# Fitting a nanobody to a VbhA antitoxin domain

How does a binder grip a surface where opposite charges crowd around a few nonpolar side chains? That is the problem at this site on the antitoxin VbhA domain-containing protein of Caenispirillum salinarum, where helices and loops mix carboxylates, arginines and small greasy patches.

Target sequence: MAESDDERPIDLEAAMLDPTTVFDDPTEVAAHAHLTVQQKRAILERWKRSAEARSASNEVTREEAERARGHLSRVELAEGLIDRPNPLD

Starting nanobody: QVQLVESGGGLVQAGDSLRLSCAASGRYFSRLILGWFRQAPGKERERVASIGRSGGSTDYADSVKGRFTISRDNAKRTLYLQMNTLKPEDTAVYYCAALAGFGWSYWGQGTQVTVSS

The two are predicted to dock like this:
Amino acid sequence: MAESDDERPIDLEAAMLDPTTVFDDPTEVAAHAHLTVQQKRAILERWKRSAEARSASNEVTREEAERARGHLSRVELAEGLIDRPNPLD
Amino acid sequence: QVQLVESGGGLVQAGDSLRLSCAASGRYFSRLILGWFRQAPGKERERVASIGRSGGSTDYADSVKGRFTISRDNAKRTLYLQMNTLKPEDTAVYYCAALAGFGWSYWGQGTQVTVSS
Repeated sequence: MAESDDERPIDLEAAMLDPTTVFDDPTEVAAHAHLTVQQKRAILERWKRSAEARSASNEVTREEAERARGHLSRVELAEGLIDRPNPLD
Repeated sequence: QVQLVESGGGLVQAGDSLRLSCAASGRYFSRLILGWFRQAPGKERERVASIGRSGGSTDYADSVKGRFTISRDNAKRTLYLQMNTLKPEDTAVYYCAALAGFGWSYWGQGTQVTVSS
């Protein structure tokens, strides 16, 4: 792993508007060294709701709807990880 | 923020082809789901096509399937719509849009496409 998320500026405004522009997977939110637990929970809740909307949308591609559906289970996983020690991942 | 600017519209005849471009500014282009919409006079805006982040997945309205092709070039921050076999019914203002959060949050100003018979 060549780079760490610790070195990137956190664009909280973008993450709260659309977490998928900032993160590739919900577990990255849970593992992030510079987010508070409260920020992690807020971002994951936003992710869940946007993924629900996209999974039901007729205006996105089928693959993007399926990606959103897959993210729902990954959000649940990430919510369960919030208090886990790092760097065990 | 993302700013979107369409170009390539114009007056053409039925059967002609036209390629629309949408130039984007901002740093999240490659991570956005993008689309083309259109609005004819007196009608509601409708989705024409959408494209996923990598460009590998696309979706089209039934009325344009087989005639229009959406594509993107993430290195150039540009979205395209190739419109072939144009019909008078395709006459509309065409808008480039980006989906963020719960909906299509970023919009261009639109470019007019007019197809005469």

All structures and binding effects here are computed, and none is measured. Numbering runs sequentially along each chain, without an antibody scheme. Each nanobody mutant is built from, and compared with, the best design so far, called the reference.

## 1. R31S

Is predicted binding tighter or looser after R31S? Far looser, with no reliable pose. In CDR1, Arg31 forms a salt bridge with target Asp24 and hydrogen-bonds to the backbone of target Thr20, Thr21 and Phe23. Serine probably lacks the reach and charge to replace it.

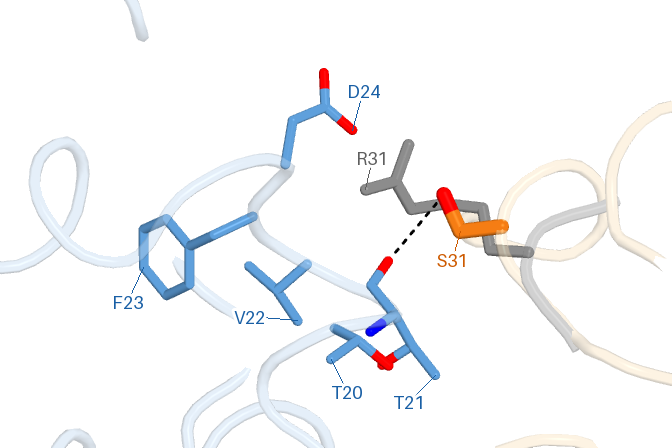
R31S beside target Thr20, Thr21 and Asp24, with the old side chain gray, the new one orange and target residues blue. Throughout, dashed lines are the polar contacts of just the one model drawn; the text counts only contacts that most of the models share.

## 2. Y106F

Is Y106F a predicted upgrade or downgrade? An upgrade, and it becomes the reference. Either ring at this CDR3 position rests on target Leu17. Shedding the hydroxyl may suit that nonpolar neighbor, though the unchanged contact does not explain the gain.

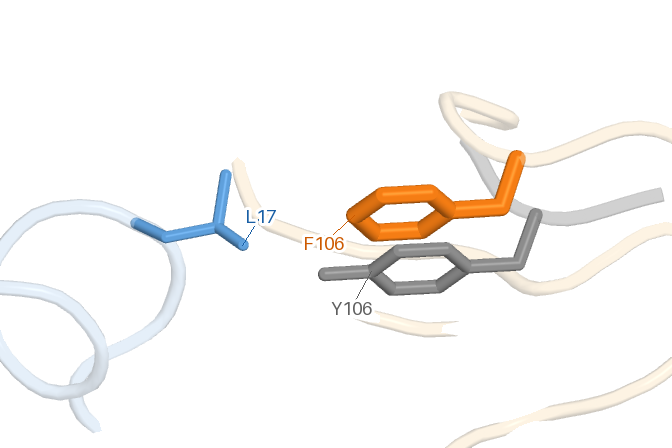
Y106F beside target Leu17.

## 3. I33Q

Should I33Q make the nanobody stick better? No, predicted binding worsens. Ile33 in CDR1 lies against target Glu64. Glutamine keeps that contact, adds target Val60 and hydrogen-bonds to the backbone of target Thr61. However, binder Ser57 loses Thr61 and binder Arg53 loses its bond to the target Thr20 backbone, so the amide may unsettle its neighbors.

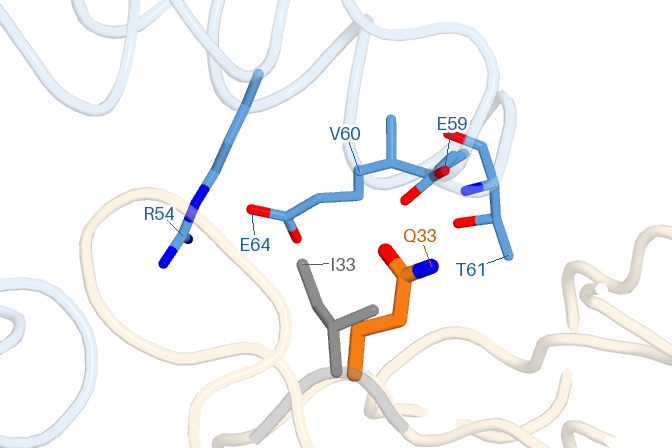
I33Q near target Val60, Thr61 and Glu64.

## 4. A100W

Is modelled binding worse or better with A100W? Much worse, and no dependable pose emerges. Ala100 in CDR3 touches target Leu17, where tryptophan's double ring may be too large to fit.

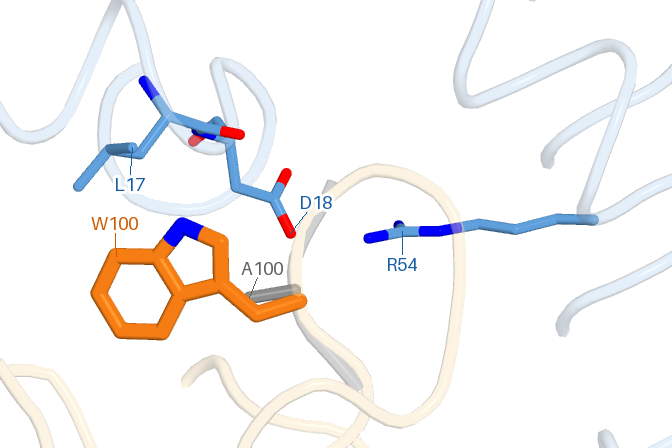
A100W near target Leu17, Asp18 and Arg54.

## 5. L99Y

Does L99Y tighten or loosen predicted binding? It tightens it, and the mutant becomes the reference. Leu99 in CDR3 leans on target Arg54, while tyrosine also reaches target Val60. Its ring plausibly covers more surface, and aromatic faces pair well with arginine.

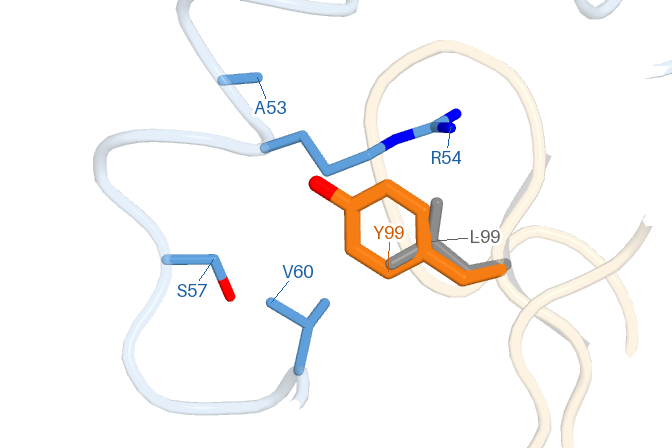
L99Y near target Arg54 and Val60.

## 6. I33P, T58A and G101F

Do I33P, T58A and G101F amount to a predicted upgrade or downgrade? A steep downgrade, without a trustworthy pose. In the reference, Ile33 meets target Arg54, Val60 and Glu64, Thr58 in CDR2 grazes target Thr61, and the Gly101 backbone in CDR3 bonds to target Asp18 and Arg54. Proline could distort CDR1, or phenylalanine could crowd CDR3, but their effects cannot be separated.

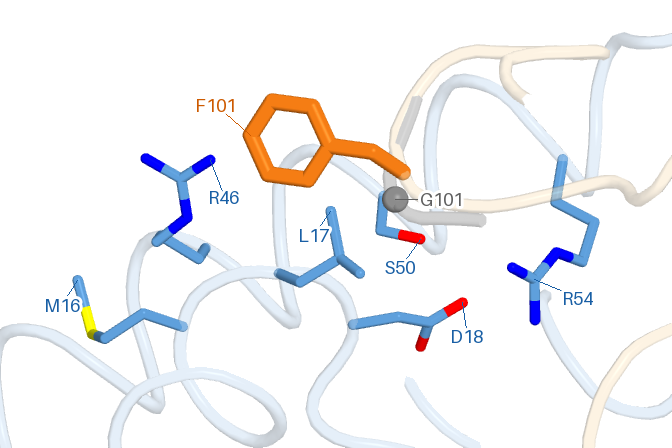
G101F near target Asp18, Arg46, Ser50 and Arg54.

## 7. Y99A, W104Y and F106Y

Are Y99A, W104Y and F106Y together expected to improve the grip? No, they weaken it greatly. Within CDR3, Ala99 loses target Val60 and only brushes target Arg54. Tyr104 hydrogen-bonds to the backbone of target Glu59, whereas Trp104 bonds to its side chain. Tyr106 still touches target Leu17. Removing both earlier improvements probably contributes, so the cost of W104Y is unknown.

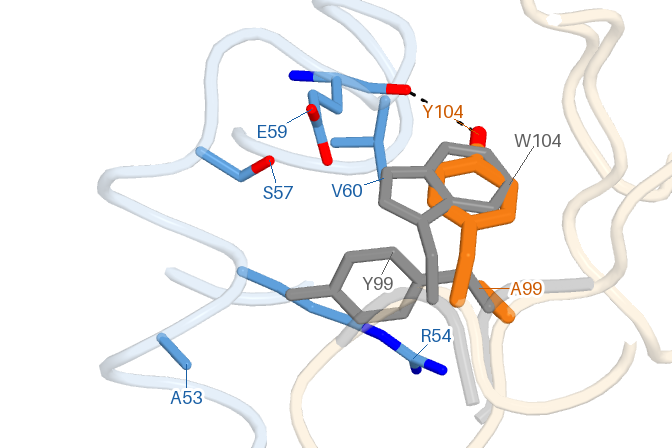
Y99A and W104Y near target Arg54, Glu59 and Val60.

## 8. G101L

With G101L, is predicted binding worse or better? Worse. The backbone at binder position 101 trades hydrogen bonds with target Asp18 and Arg54 for one with target Ser50. The leucine settles on target Arg46, which binder Phe102 loses, suggesting that a side chain here competes with its neighbor.

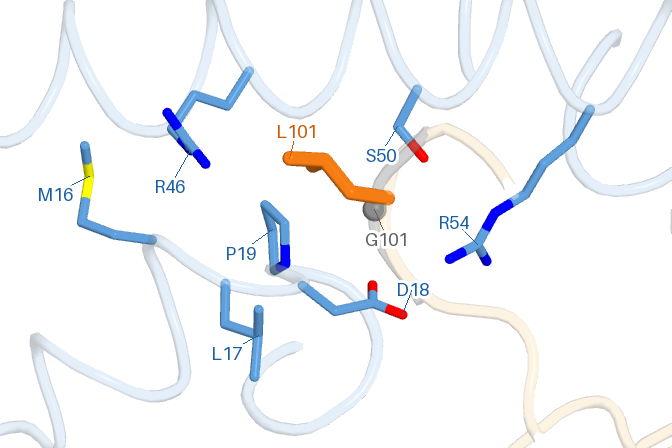
G101L near target Asp18, Arg46, Ser50 and Arg54.

## 9. T58R

Tighter or looser modelled binding after T58R? Neither, really, so the reference stays. Both side chains only skim target Thr61, as suits a peripheral position. Binder Arg53 loses its bond to the target Thr20 backbone at no evident cost.

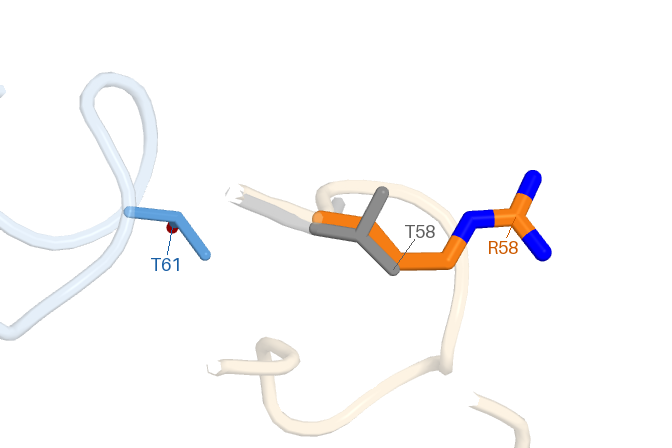
T58R beside target Thr61.

## 10. S50N

For predicted binding, is S50N an upgrade or a downgrade? A downgrade. Ser50 in CDR2 hydrogen-bonds to the backbone of target Glu59 and touches target Val60. Asparagine retains only the bond, while binder Arg47 and Asp59 lose target Glu59 and Thr61, respectively. The larger side chain may nudge this target loop away.

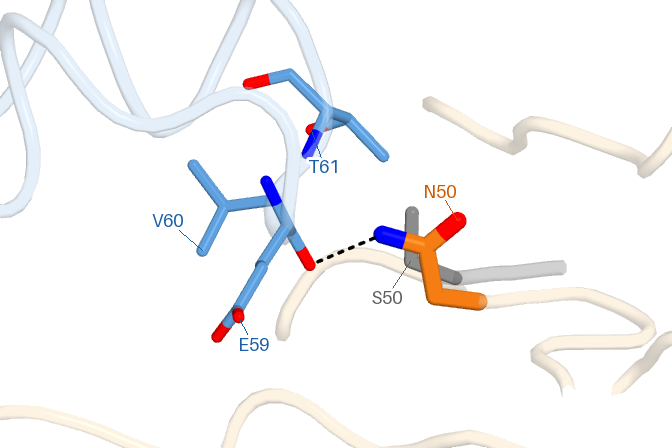
S50N near target Glu59, Val60 and Thr61.

## 11. I33E, A100P and G101A

Should I33E, A100P and G101A help the nanobody hold on? No, predicted binding falls sharply. Binder Glu33 gains a bond to the target Thr61 backbone but puts negative charge beside target Glu64. The backbones of binder Pro100 and Ala101 bond to target Arg54 and Ser50, respectively, and Ala101 swaps its bond to target Asp18 for simple contact. Repulsion is a plausible cause, though no substitution is isolated.

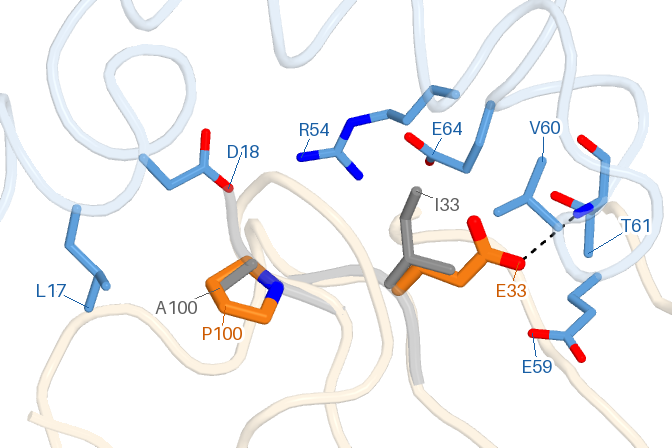
I33E and A100P near target Leu17, Arg54, Thr61 and Glu64.

## 12. L32M

Does L32M leave modelled binding worse or better? About the same, and it is not kept. Leu32 in CDR1 is in faint contact with target Asp18 and Thr21. Methionine sits more firmly on Thr21, apparently to little effect.

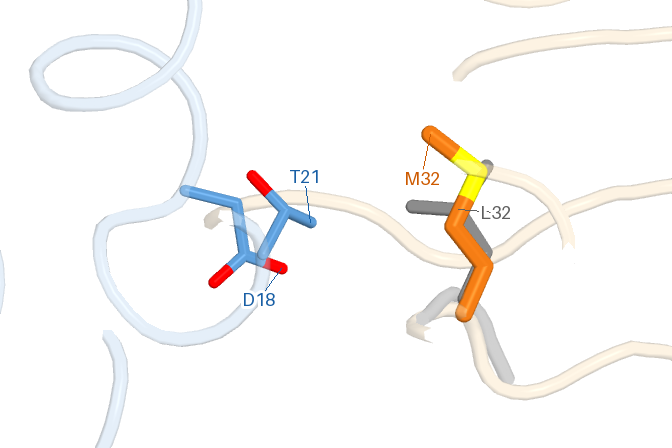
L32M near target Asp18 and Thr21.

## 13. R53Y

Is the predicted hold tighter or looser after R53Y? Looser. In CDR2, tyrosine keeps the backbone bond to target Glu64 and replaces a like-charge encounter with target Arg67 by ring contact. It loses arginine's bond to the target Thr20 backbone, but T58R loses that harmlessly. Arginine's charge near Glu64 may matter more.

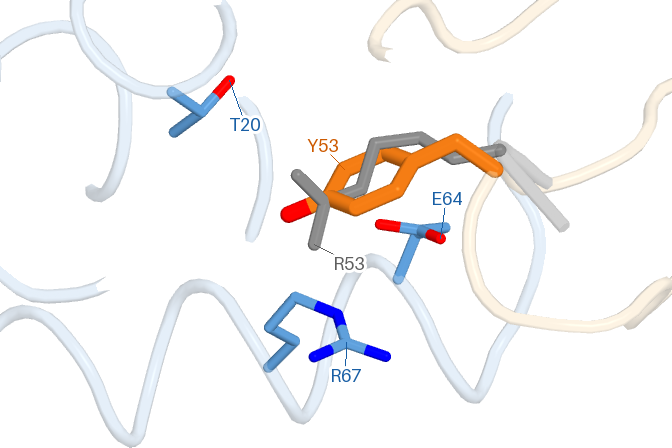
R53Y near target Thr20, Glu64 and Arg67.

## 14. S50D

Does S50D upgrade or downgrade predicted binding? It is a major downgrade. Aspartate gives up serine's bond to the target Glu59 backbone and makes only glancing contact with that loop. Binder Tyr28 also loses its bond to target Asp11. Besides being larger, aspartate is a poor hydrogen-bond donor and may repel Glu59.

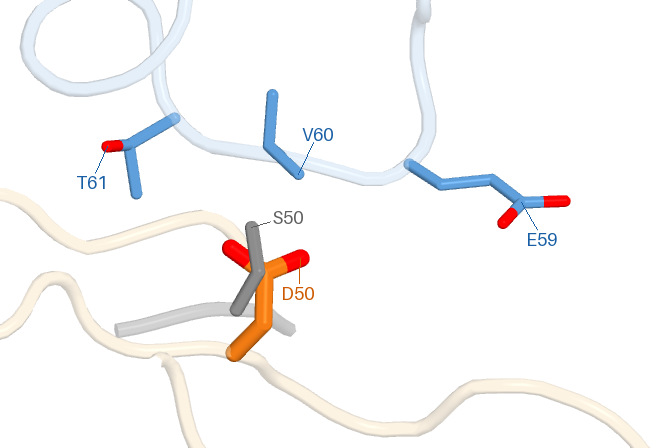
S50D near target Glu59, Val60 and Thr61.

## 15. R31K, A100F and F102L

Are R31K, A100F and F102L predicted to make the nanobody stick better? Yes, and this mutant becomes the reference. Lys31 preserves the salt bridge to target Asp24 and contact with target Thr21, without arginine's bonds to the backbone. Phe100 spreads across target Leu17, Asp18 and Thr21, where alanine offers little, although binder Phe106 loses Leu17. In CDR3, Leu102 retains phenylalanine's contacts with target Arg46, Arg49 and Ser50. A single ring at 100 may fit where tryptophan does not, but the credit belongs to the combination.

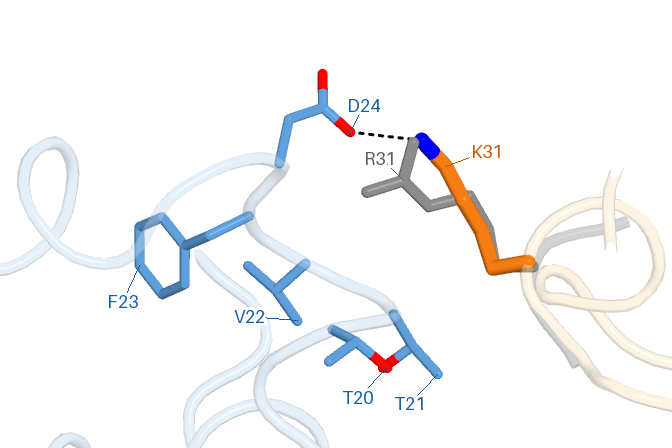
R31K near target Thr20, Thr21 and Asp24.

## 16. S50K

Is computed binding worse or better with S50K? Far worse. Lysine replaces serine's bond to the target Glu59 backbone with bonds to the backbone of target Asn58 and Val60. Despite its broader contact with that loop, binder framework residues Phe37 and Arg47 lose Glu59. Since neutral, negative and positive replacements all fare worse, size is the likely common problem.

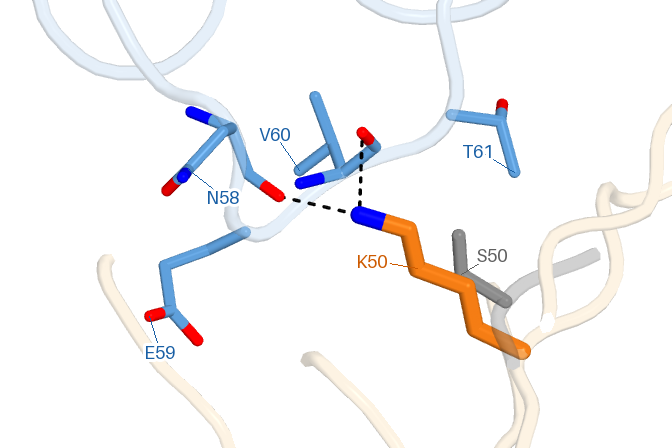
S50K near target Asn58, Glu59, Val60 and Thr61.

## What this target wants

The best design is mutant 15, which carries R31K, L99Y, A100F, F102L and Y106F and is predicted to bind far better than the start, with a confidently modelled interface.

Final nanobody: QVQLVESGGGLVQAGDSLRLSCAASGRYFSKLILGWFRQAPGKERERVASIGRSGGSTDYADSVKGRFTISRDNAKRTLYLQMNTLKPEDTAVYYCAAYFGLGWSFWGQGTQVTVSS

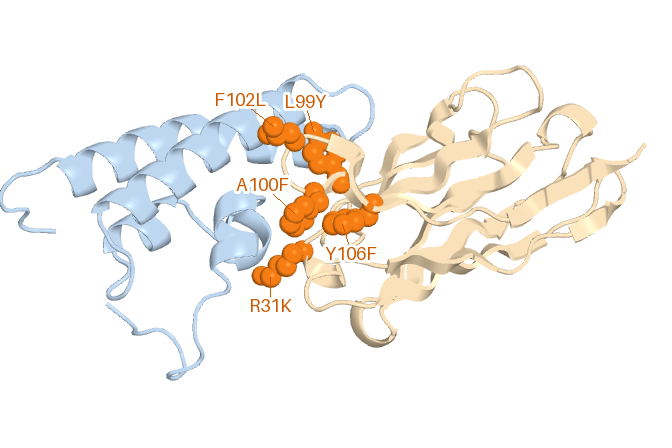
The final complex, with the target pale blue, the binder pale orange and side chains that differ from the start as orange spheres.

In CDR1, the predictions favor a long, positive side chain at 31 for target Asp24 and nonpolar isoleucine at 33 against target Val60 and Glu64. In CDR2, they favor small serine at 50 beside the target Glu59 backbone and arginine over tyrosine at 53. Binder Arg27 and Tyr28 engage target Asp11, and binder Ser57 engages target Thr61 and Glu63, but these positions are untested.

In CDR3, they favor tyrosine at 99 over target Arg54 and Val60, glycine at 101 and phenylalanine at 106. The best combination also places phenylalanine at 100 on target Leu17 and leucine at 102 along target Arg46, Arg49 and Ser50, while binder Trp104 holds target Glu59.

Binder positions 32 and 58 tolerate the single substitutions tried. The predictions argue against serine at 31, polar residues at 33, enlarging 50, tryptophan at 100 and bulk at 101, especially where a new contact costs a neighbor its own.